# Antibody side-chain swaps against a DUF1659 protein

The target is a DUF1659 domain-containing protein from Acidaminococcaceae.

Target sequence: MAAVMNVLKRSLNVSIARGEDADGNPVSKTYTYSNVKPDAEPAKMLAAGKALGSLFDNEVTGFVVVERSSLTEE

Starting Fv (heavy chain H: and light chain L:, each numbered sequentially): VH: EVQLVQSGAEVKKPGSSVKVSCKASGYTNSDSAYSWVRQAPGQGLEWMGEILDLINNIYYAQKFQGRVTITADESTSTAYMELSSLRSEDTAVYYCARRNLTEFGRYYWGQGTLVTVSS VL: NFMLTQPHSVSESPGKTVTISCTRSSGETRSASFQWYQQRPGSAPTTVIYRDTQRSSGVPDRFSGSIDSSSNSASLTISGLKTEDEADYYCQSYDPPPWNLVFGGGTKLTVL

Predicted structure:
């Protein structure tokens, strides 16, 4: 019997610089783009993230893909 | 430059649907976003929705949720907007606006498509 | 509810300078960029300014965009006004998430 992992949800997080906190630490705000296709290529997800980030005045500080998956028996 | 050509004017009855096309040509690439914006006679611009066709992700304005369907065909560089359950209040000029990923919010606009909904 | 507020109309004489304001609703602290569109009667909108300050191709230097973070606002300034500048002007920004385009109500510019 083999275990199977199935992607249930994939999201792309785009983080935007927001200056520093009171202690001088860098601060970012993260915006989430939900419903990314489970089989989307990394290059396409990065391009989408850049397009979303281009709508902001501040610099993009990072892109993160978040996946939620189920485990089932065959 | 990028040029956007929309389908021709339409006259529709209440309760029907309309599908407007927007074809991009010129120095285009497949990585773009298409927004749909309408303008009722004598009124301002009203955003309806946008597709980021790179990953087929779509956002709709809440007002149009459930009545609007936006799609894109990358192979023909054409975006589509379909509005169902038409009412007389939907009489407007419908615009597509396109930006590619390198344009940083710089939209190029189609010529507009007049949709008239008459009883 | 995110809104952009513009004056309904402005007027000025040829050769003078006009500034059109655009304010995001009270309590909004978003850093989304502002765009400006020009629409002449019977025509489609065209982009004049994007990313707060960037002029679109073919737009004269006498058009400029600016922002004021403290008042959460943007401005379109047109110097050396010409009669051809007579049009409706719309500001626009974004309300993420979802990534909604939000338009101001528009400003009619009259050049006497």
């Amino acid at each position: 019997m083999a275990a199977v992992m199935n992607v249930l949800k994939r999201s792309l997080n785009v983080s935007i610089a927001r200056g520093e906190d009171a202690d001088g630490n860098p601060v970012s705000k993260t915006y989430t783009y939900s419903n990314v296709k489970p089989d989307a290529e990394p290059a396409k997800m990065l391009a989408a993230g850049k397009a979303l980030g281009s709508l902001f005045d501040n610099e993009v500080t990072g892109f993160v893909v978040v996946e939620r998956s189920s485990l089932t028996e065959e | 430059e990028v040029q956007l050509v929309q389908s021709g004017a339409e006259v529709k009855k209440p309760g029907s649907s309309v599908k407007v096309s927007c074809k991009a040509s010129g120095y285009t690439n497949s990585d773009s976003a298409y927004s749909w914006v309408r303008q009722a006679p004598g009124q301002g611009l009203e955003w309806m929705g946008e597709i980021l066709d790179l990953i087929n992700n779509i956002y709709y304005a809440q007002k149009f949720q459930g009545r609007v369907t936006i799609t894109a065909d990358e192979s023909t560089s054409t975006a589509y907007m379909e509005l169902s359950s038409l009412r007389s209040e939907d009489t407007a000029v419908y615009y597509c606006a396109r930006r590619n990923l390198t344009e940083f919010g710089r939209y190029y606009w189609g010529q507009g498509t007049l949709v008239t909904v008459s009883s | 509810n995110f809104m952009l507020t513009q004056p309904h109309s402005v007027s000025e004489s040829p050769g003078k300078t006009v500034t059109i304001s655009c304010t995001r609703s009270s309590g909004e602290t978003r850093s989304a960029s502002f765009q400006w569109y020009q629409q002449r009667p019977g025509s489609a909108p065209t982009t004049v300014i994007y990313r707060d300050t960037q002029r679109s191709s073919g737009v004269p230097d006498r058009f400029s965009g600016s922002i004021d973070s403290s008042s959460n606002s943007a401005s379109l300034t047109i110097s050396g006004l010409k009669t051809e500048d007579e049009a409706d002007y719309y500001c626009q920004s974004y309300d993420p998430p979802p990534w909604n385009l939000v338009f101001g109500g528009g400003t009619k510019l009259t050049v006497l």

Every structure and every effect on binding below comes from a model's prediction of the interface, not from measurement.

## Step 1: L:S33L and L:Y94N

Introduce L:S33L with L:Y94N and what you get is a decline in predicted binding. In the starting design, L:Ser33 in CDR-L1 hydrogen-bonds to the backbone of target Leu55 through both its main chain and its hydroxyl, while L:Tyr94 in CDR-L3 rests against the same leucine. The variant cannot be placed reliably, so damage to these contacts is only a plausible explanation.

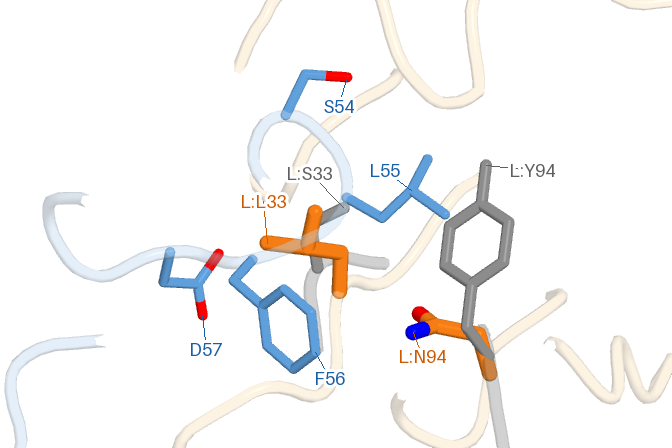
L:S33L and L:Y94N laid onto the earlier pose near target Leu55 and Phe56, with old side chains gray, new ones orange and target residues blue. Here and below, any dashes link polar atoms that lie close in one sampled model; the text goes by what most predictions agree on, which may be fewer bonds.

## Step 2: H:L54E and H:R99F

Against the starting design, H:L54E plus H:R99F is predicted to be worse. H:Leu54 in CDR-H2 lies along target helix residues Lys44, Ala47 and Ala48, and H:Arg99 in CDR-H3 leans on target Leu55. A carboxylate probably suits those alanines poorly, but there is no trustworthy pose to check this against. The start remains the current lead.

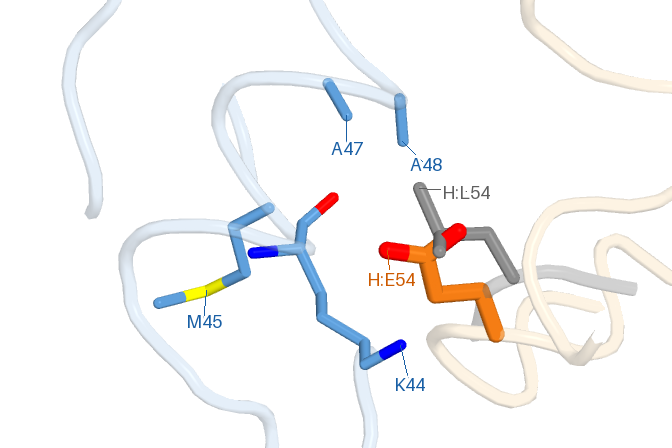
H:L54E beside target Lys44, Ala47 and Ala48.

## Step 3: L:S31E and L:W99H

Consider L:S31E with L:W99H, which improves predicted binding. In CDR-L1, L:Glu31 keeps the serine's main-chain hydrogen bond to target Asp57 and adds a salt bridge to Arg18, a hydrogen bond to Tyr31 and contact with Phe56.

In CDR-L3, L:His99 gives up the tryptophan's broad hydrophobic contact and only grazes target Tyr33, Leu52 and Leu55. Meanwhile L:Tyr94 gains a hydrogen bond to target Tyr33 and contact with Phe56, and H:Tyr59 loses its hold on that Tyr33. The new polar bonds may outweigh the lost packing, though neither swap can be credited alone. Both carry forward.

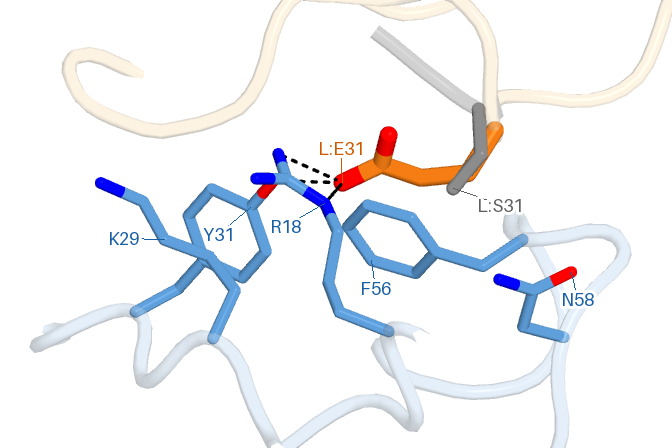
L:S31E with target Arg18, Tyr31 and Phe56.

## Step 4: H:Y59K and L:H99I

Grafting H:Y59K and L:H99I onto the current lead loosens its predicted grip. H:Tyr59 in CDR-H2 only brushes target Tyr33 and Ser34, and lysine finds no lasting partner. L:Ile99 sits against target Tyr33 and Phe56, but L:Tyr94 loses its interactions with those same residues, which may be a poor trade.

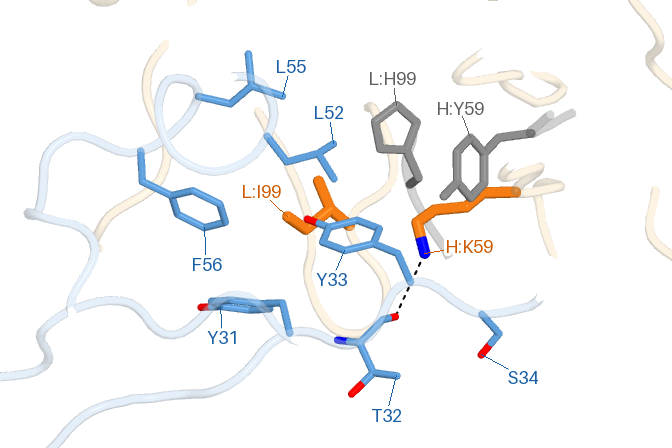
L:H99I and H:Y59K around target Tyr33, Ser34 and Phe56.

## Step 5: H:N57V and L:P97D

Introduce H:N57V with L:P97D and you get a large improvement in predicted binding. In CDR-H2, H:Asn57 hydrogen-bonds to the backbone of target Ser34, whereas valine makes nonpolar contact with target Val36. In CDR-L3, L:Asp97 gives up the proline's contacts with target Tyr31 and Tyr33 without replacing them.

Elsewhere, H:Tyr59 regains target Tyr33, framework H:Glu74 forms a salt bridge with target Lys44, and L:Glu31 trades packing against target Phe56 for Arg18. Covering Val36 may help seat the heavy chain, but the swaps' effects cannot be separated. Both join the current lead.

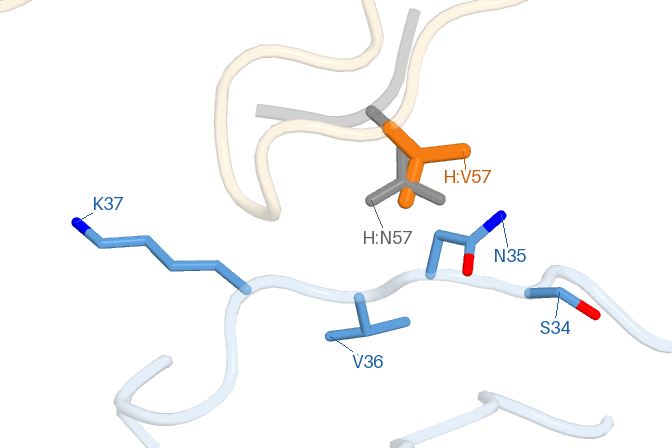
H:N57V next to target Ser34, Asn35 and Val36.

## Step 6: L:S33F and L:P96M

Compared with the current lead, L:S33F plus L:P96M is computed to be far worse. L:Phe33 spreads across target Ser54 through Asp57 and keeps the main-chain bond to Leu55, but it has no hydroxyl for the serine's other bond. In CDR-L3, L:Met96 adds target Leu55 to the proline's Tyr31 and Phe56 contacts. L:Tyr94 loses target Tyr33 and Phe56, suggesting that the added bulk disturbs a good fit.

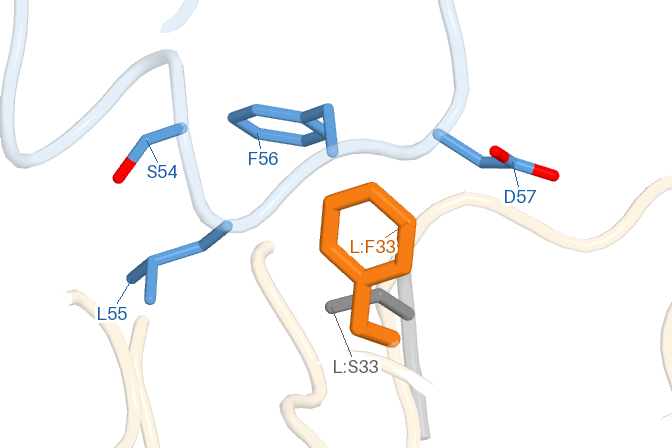
L:S33F alongside target Ser54 through Asp57.

## Step 7: H:N56G and L:P96M

Consider H:N56G with L:P96M, which worsens modelled binding. H:Asn56 in CDR-H2 rests on target Lys37, which glycine hardly reaches. L:Met96 meets target Tyr31 and Phe56 just as proline does. Farther off, H:Leu54 loses target Ala47 and H:Arg99 loses target Leu55, although H:Phe104 gains contacts. Adding glycine and removing proline could both make the loops more flexible and costlier to order.

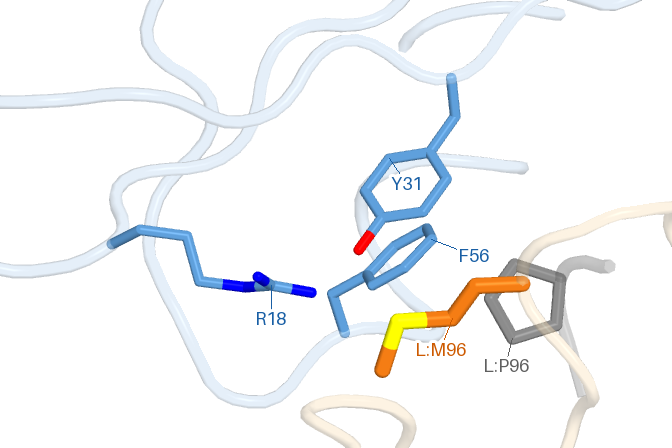
L:P96M near target Arg18, Tyr31 and Phe56.

## Step 8: H:I55D and H:Y59R

Putting H:I55D and H:Y59R onto the current lead greatly loosens its predicted grip. H:Ile55 in CDR-H2 nestles among target Val36, Met45 and Ala48, with a main-chain hydrogen bond to Lys37. Aspartate exchanges all that for contact and a salt bridge with Lys37, while H:Asn56 and H:Val57 lose their packing. H:Arg59 still meets target Tyr33. The likely lesson is that an ion pair does not repay the loss of a hydrophobic anchor.

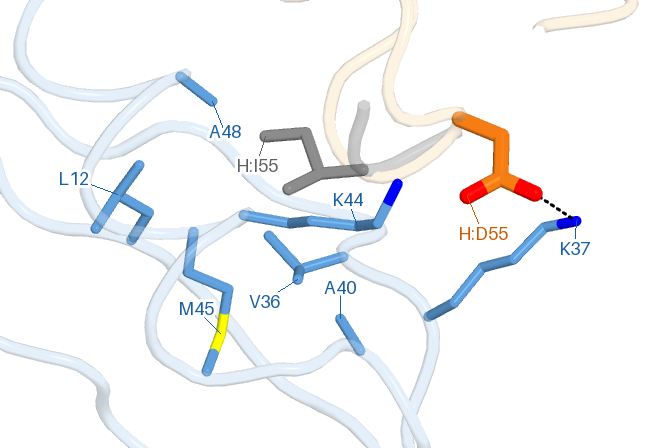
H:I55D among target Val36, Lys37, Met45 and Ala48.

## Step 9: H:L54Q and L:H99F

Introduce H:L54Q with L:H99F and the result is a steep decline in predicted binding. Glutamine lacks the leucine's contacts with target Ala47 and Ala48, merely skimming Lys37 and Lys44. L:Phe99 reaches target Leu55, but the pose shifts, and both H:Ile55 and H:Val57 come off target Val36. Together with step 2, this suggests that the helix face prefers a nonpolar partner.

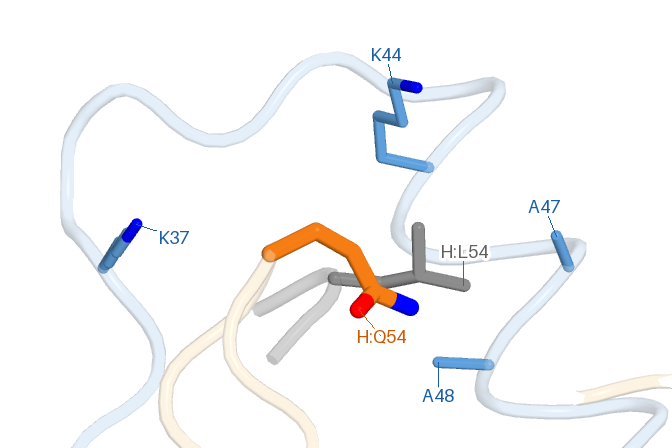
H:L54Q with target Lys37, Lys44, Ala47 and Ala48.

## Step 10: L:E31D and L:S33D

Set against the current lead, L:E31D plus L:S33D is predicted to be much worse. The shorter L:Asp31 keeps both the salt bridge to target Arg18 and the main-chain bond to Asp57, so its contacts reveal little harm. L:Asp33 is the likelier culprit: it cannot donate the serine's side-chain hydrogen bond to target Leu55, and it brings negative charge close to target Asp57.

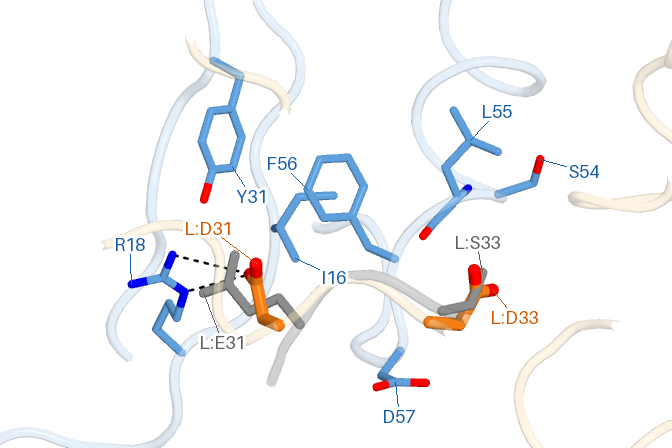
L:E31D and L:S33D near target Arg18, Leu55 and Asp57.

## Step 11: H:Y34L and L:Y94N

Take H:Y34L with L:Y94N, which sharply worsens predicted binding. L:Asn94 still touches target Leu55 but lacks the tyrosine's hydrogen bond to target Tyr33 and its contact with Phe56, probably for want of reach. Neither H:Tyr34 in CDR-H1 nor its replacement holds the target consistently, yet H:Leu101 loses target Ala47, so an indirect effect is possible too.

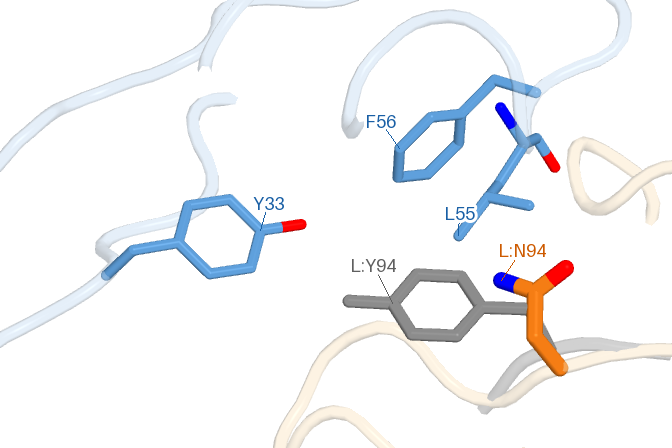
L:Y94N facing target Tyr33, Leu55 and Phe56.

## Step 12: H:I55W and H:V57Y

Grafting H:I55W and H:V57Y onto the current lead severely weakens its modelled grip. Of the isoleucine's target partners, H:Trp55 keeps only Ala48, while H:Tyr57 leaves target Val36 and just brushes Asn35. Neighbouring H:Leu54 and H:Asn56 lose contacts too. The aromatics appear too large here, so hydrophobicity alone is probably not enough.

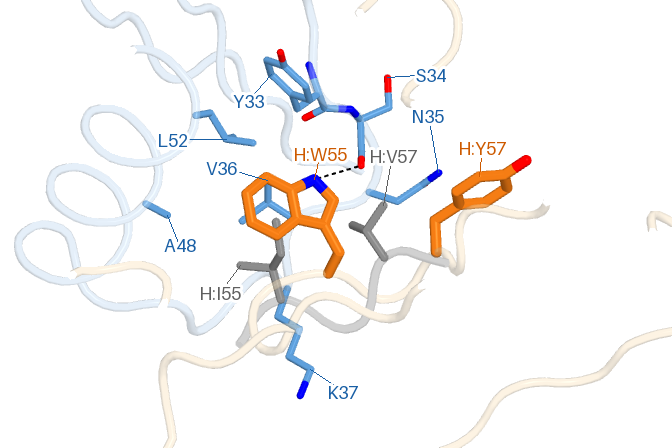
H:I55W and H:V57Y near target Asn35, Val36 and Ala48, with the old binder laid onto the new pose.

## Step 13: H:Y59L and H:F104R

Introduce H:Y59L with H:F104R and predicted binding declines. Each replacement keeps its predecessor's partner: target Tyr33 for H:Leu59, and target Ser54 for H:Arg104 in CDR-H3. H:Leu54 slips off target Ala47 and Ala48 while other contacts form. Losing the aromatic rings may matter, but the local contacts do not explain the result.

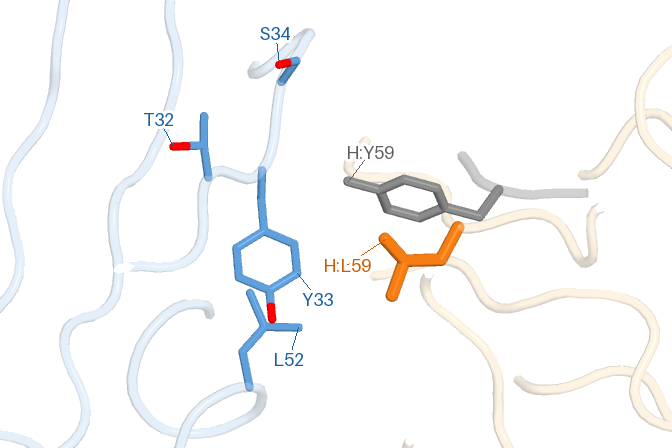
H:Y59L beside target Tyr33, Ser34 and Leu52.

## Step 14: L:R51K and L:D52A

Relative to the current lead, L:R51K plus L:D52A in CDR-L2 is computed to be worse. Removing L:Asp52 relieves a like-charge pairing with target Asp57, but both new residues make only glancing contact. L:Ser33 also loses its side-chain bond to target Leu55, H:Leu54 loses target Ala48, and H:Tyr59 loses target Tyr33. These losses may outweigh the charge relief and some new CDR-L1 contacts with target Arg18.

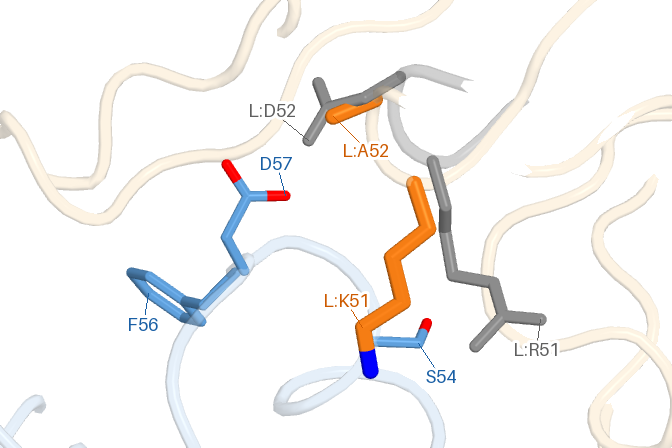
L:R51K and L:D52A by target Ser54, Phe56 and Asp57.

## Step 15: L:R30G and L:P96L

Consider L:R30G with L:P96L, which greatly worsens expected binding. L:Arg30 in CDR-L1 has no stable target partner, and glycine only skims target Asp57 and Asn58. L:Leu96 retains target Tyr31 and Phe56, but L:Tyr94 loses target Tyr33 and Phe56. As with the methionine variants, proline may matter for loop shape, although the new glycine could also contribute.

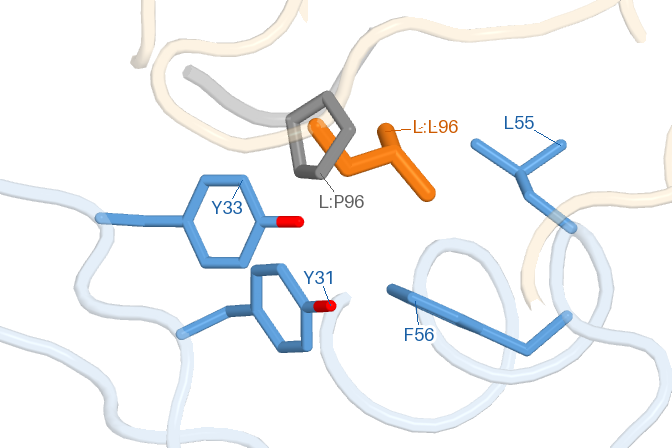
L:P96L among target Tyr31, Tyr33 and Phe56.

## Step 16: H:F104I and L:D52Y

Adding H:F104I and L:D52Y to the current lead loosens its predicted hold. H:Ile104 still meets target Ser54, and L:Tyr52 replaces charge repulsion with packing against target Asp57. Neither change looks harmful locally. The visible cost is that H:Leu54 leaves target Ala47 and Ala48, for reasons that are unclear.

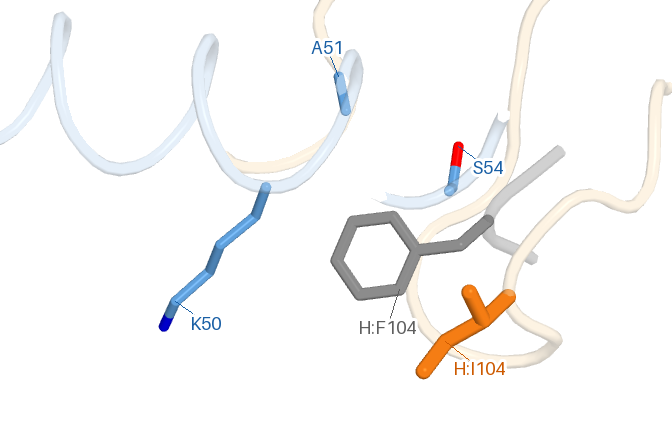
H:F104I next to target Lys50, Ala51 and Ser54.

## Step 17: L:S33F and L:R51S

Introduce L:S33F with L:R51S and what you get is a large drop in predicted binding. Phenylalanine again covers target Ser54 through Asp57 at the expense of the hydroxyl's bond to Leu55. L:Ser51 loses the arginine's faint contact with target Ser54. L:Arg30 gains a salt bridge to target Asp57, while L:Glu31 loses packing against target Arg18. The parallel with step 6 points to L:Phe33 without isolating it.

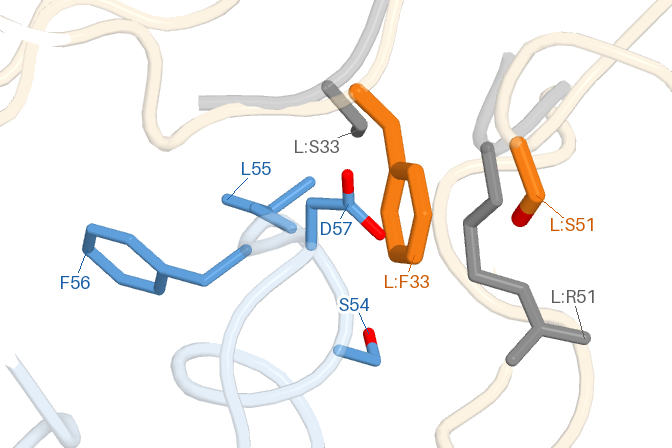
L:S33F and L:R51S along target Ser54 through Asp57.

## Step 18: H:Y59I and H:R99M

Next to the current lead, H:Y59I plus H:R99M is predicted to be worse. H:Ile59 keeps target Tyr33, but H:Met99 does not maintain the arginine's contact with target Leu55. H:Leu54 loses target Ala47 and Ala48, and H:Ile55 exchanges target Val36 for Ala40 and Lys44, suggesting that CDR-H2 sits less well.

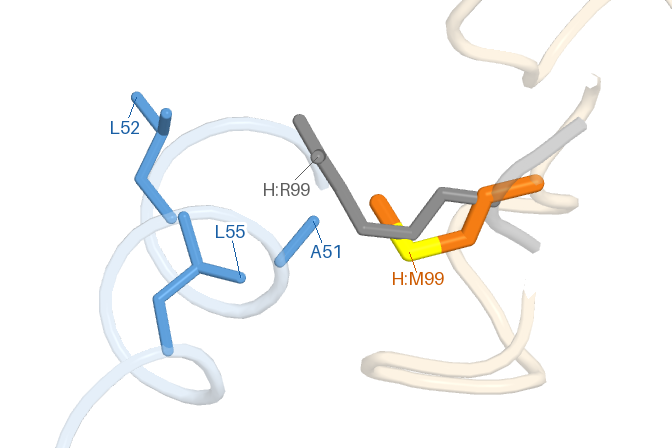
H:R99M near target Ala51, Leu52 and Leu55.

## The overall best and what the predictions favor

The best design comes from step 5 and carries H:N57V, L:S31E, L:P97D and L:W99H. It is predicted to bind far better than the start, with a confidently modelled interface.

Final sequences: VH: EVQLVQSGAEVKKPGSSVKVSCKASGYTNSDSAYSWVRQAPGQGLEWMGEILDLINVIYYAQKFQGRVTITADESTSTAYMELSSLRSEDTAVYYCARRNLTEFGRYYWGQGTLVTVSS VL: NFMLTQPHSVSESPGKTVTISCTRSSGETREASFQWYQQRPGSAPTTVIYRDTQRSSGVPDRFSGSIDSSSNSASLTISGLKTEDEADYYCQSYDPDPHNLVFGGGTKLTVL

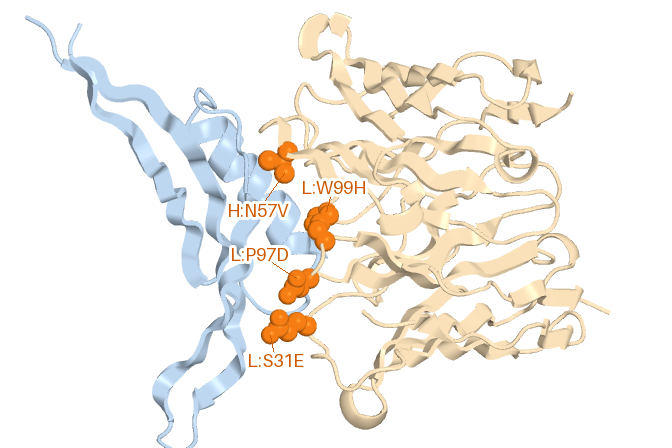
The final complex, with the target pale blue, the binder pale orange and the side chains changed from the start as orange spheres.

Because the swaps come in pairs, preferences at single positions are inferences. On the heavy chain, the predictions favor modestly sized aliphatic residues in CDR-H2: H:Leu54 against target Ala47 and Ala48, H:Ile55 among target Val36, Met45 and Ala48, and H:Val57 on target Val36. Around these, H:Tyr59 meets target Tyr33, H:Glu74 pairs with target Lys44, and H:Arg99, H:Leu101 and H:Phe104 line the target helix.

On the light chain, they favor an acidic L:Glu31 reaching target Arg18, and a small hydrogen-bond donor, L:Ser33, at the backbone of target Leu55. L:Tyr94 and a rigid L:Pro96 cover the target's aromatic patch of Tyr31, Tyr33 and Phe56.

The predictions disfavor polar or bulky replacements for the aliphatic CDR-H2 residues, bulk or negative charge in place of L:Ser33, and a shorter side chain in place of L:Tyr94. They also argue against gaining a contact, or relieving the repulsion at L:Asp52, when that costs the existing hydrogen bonds and close nonpolar fit.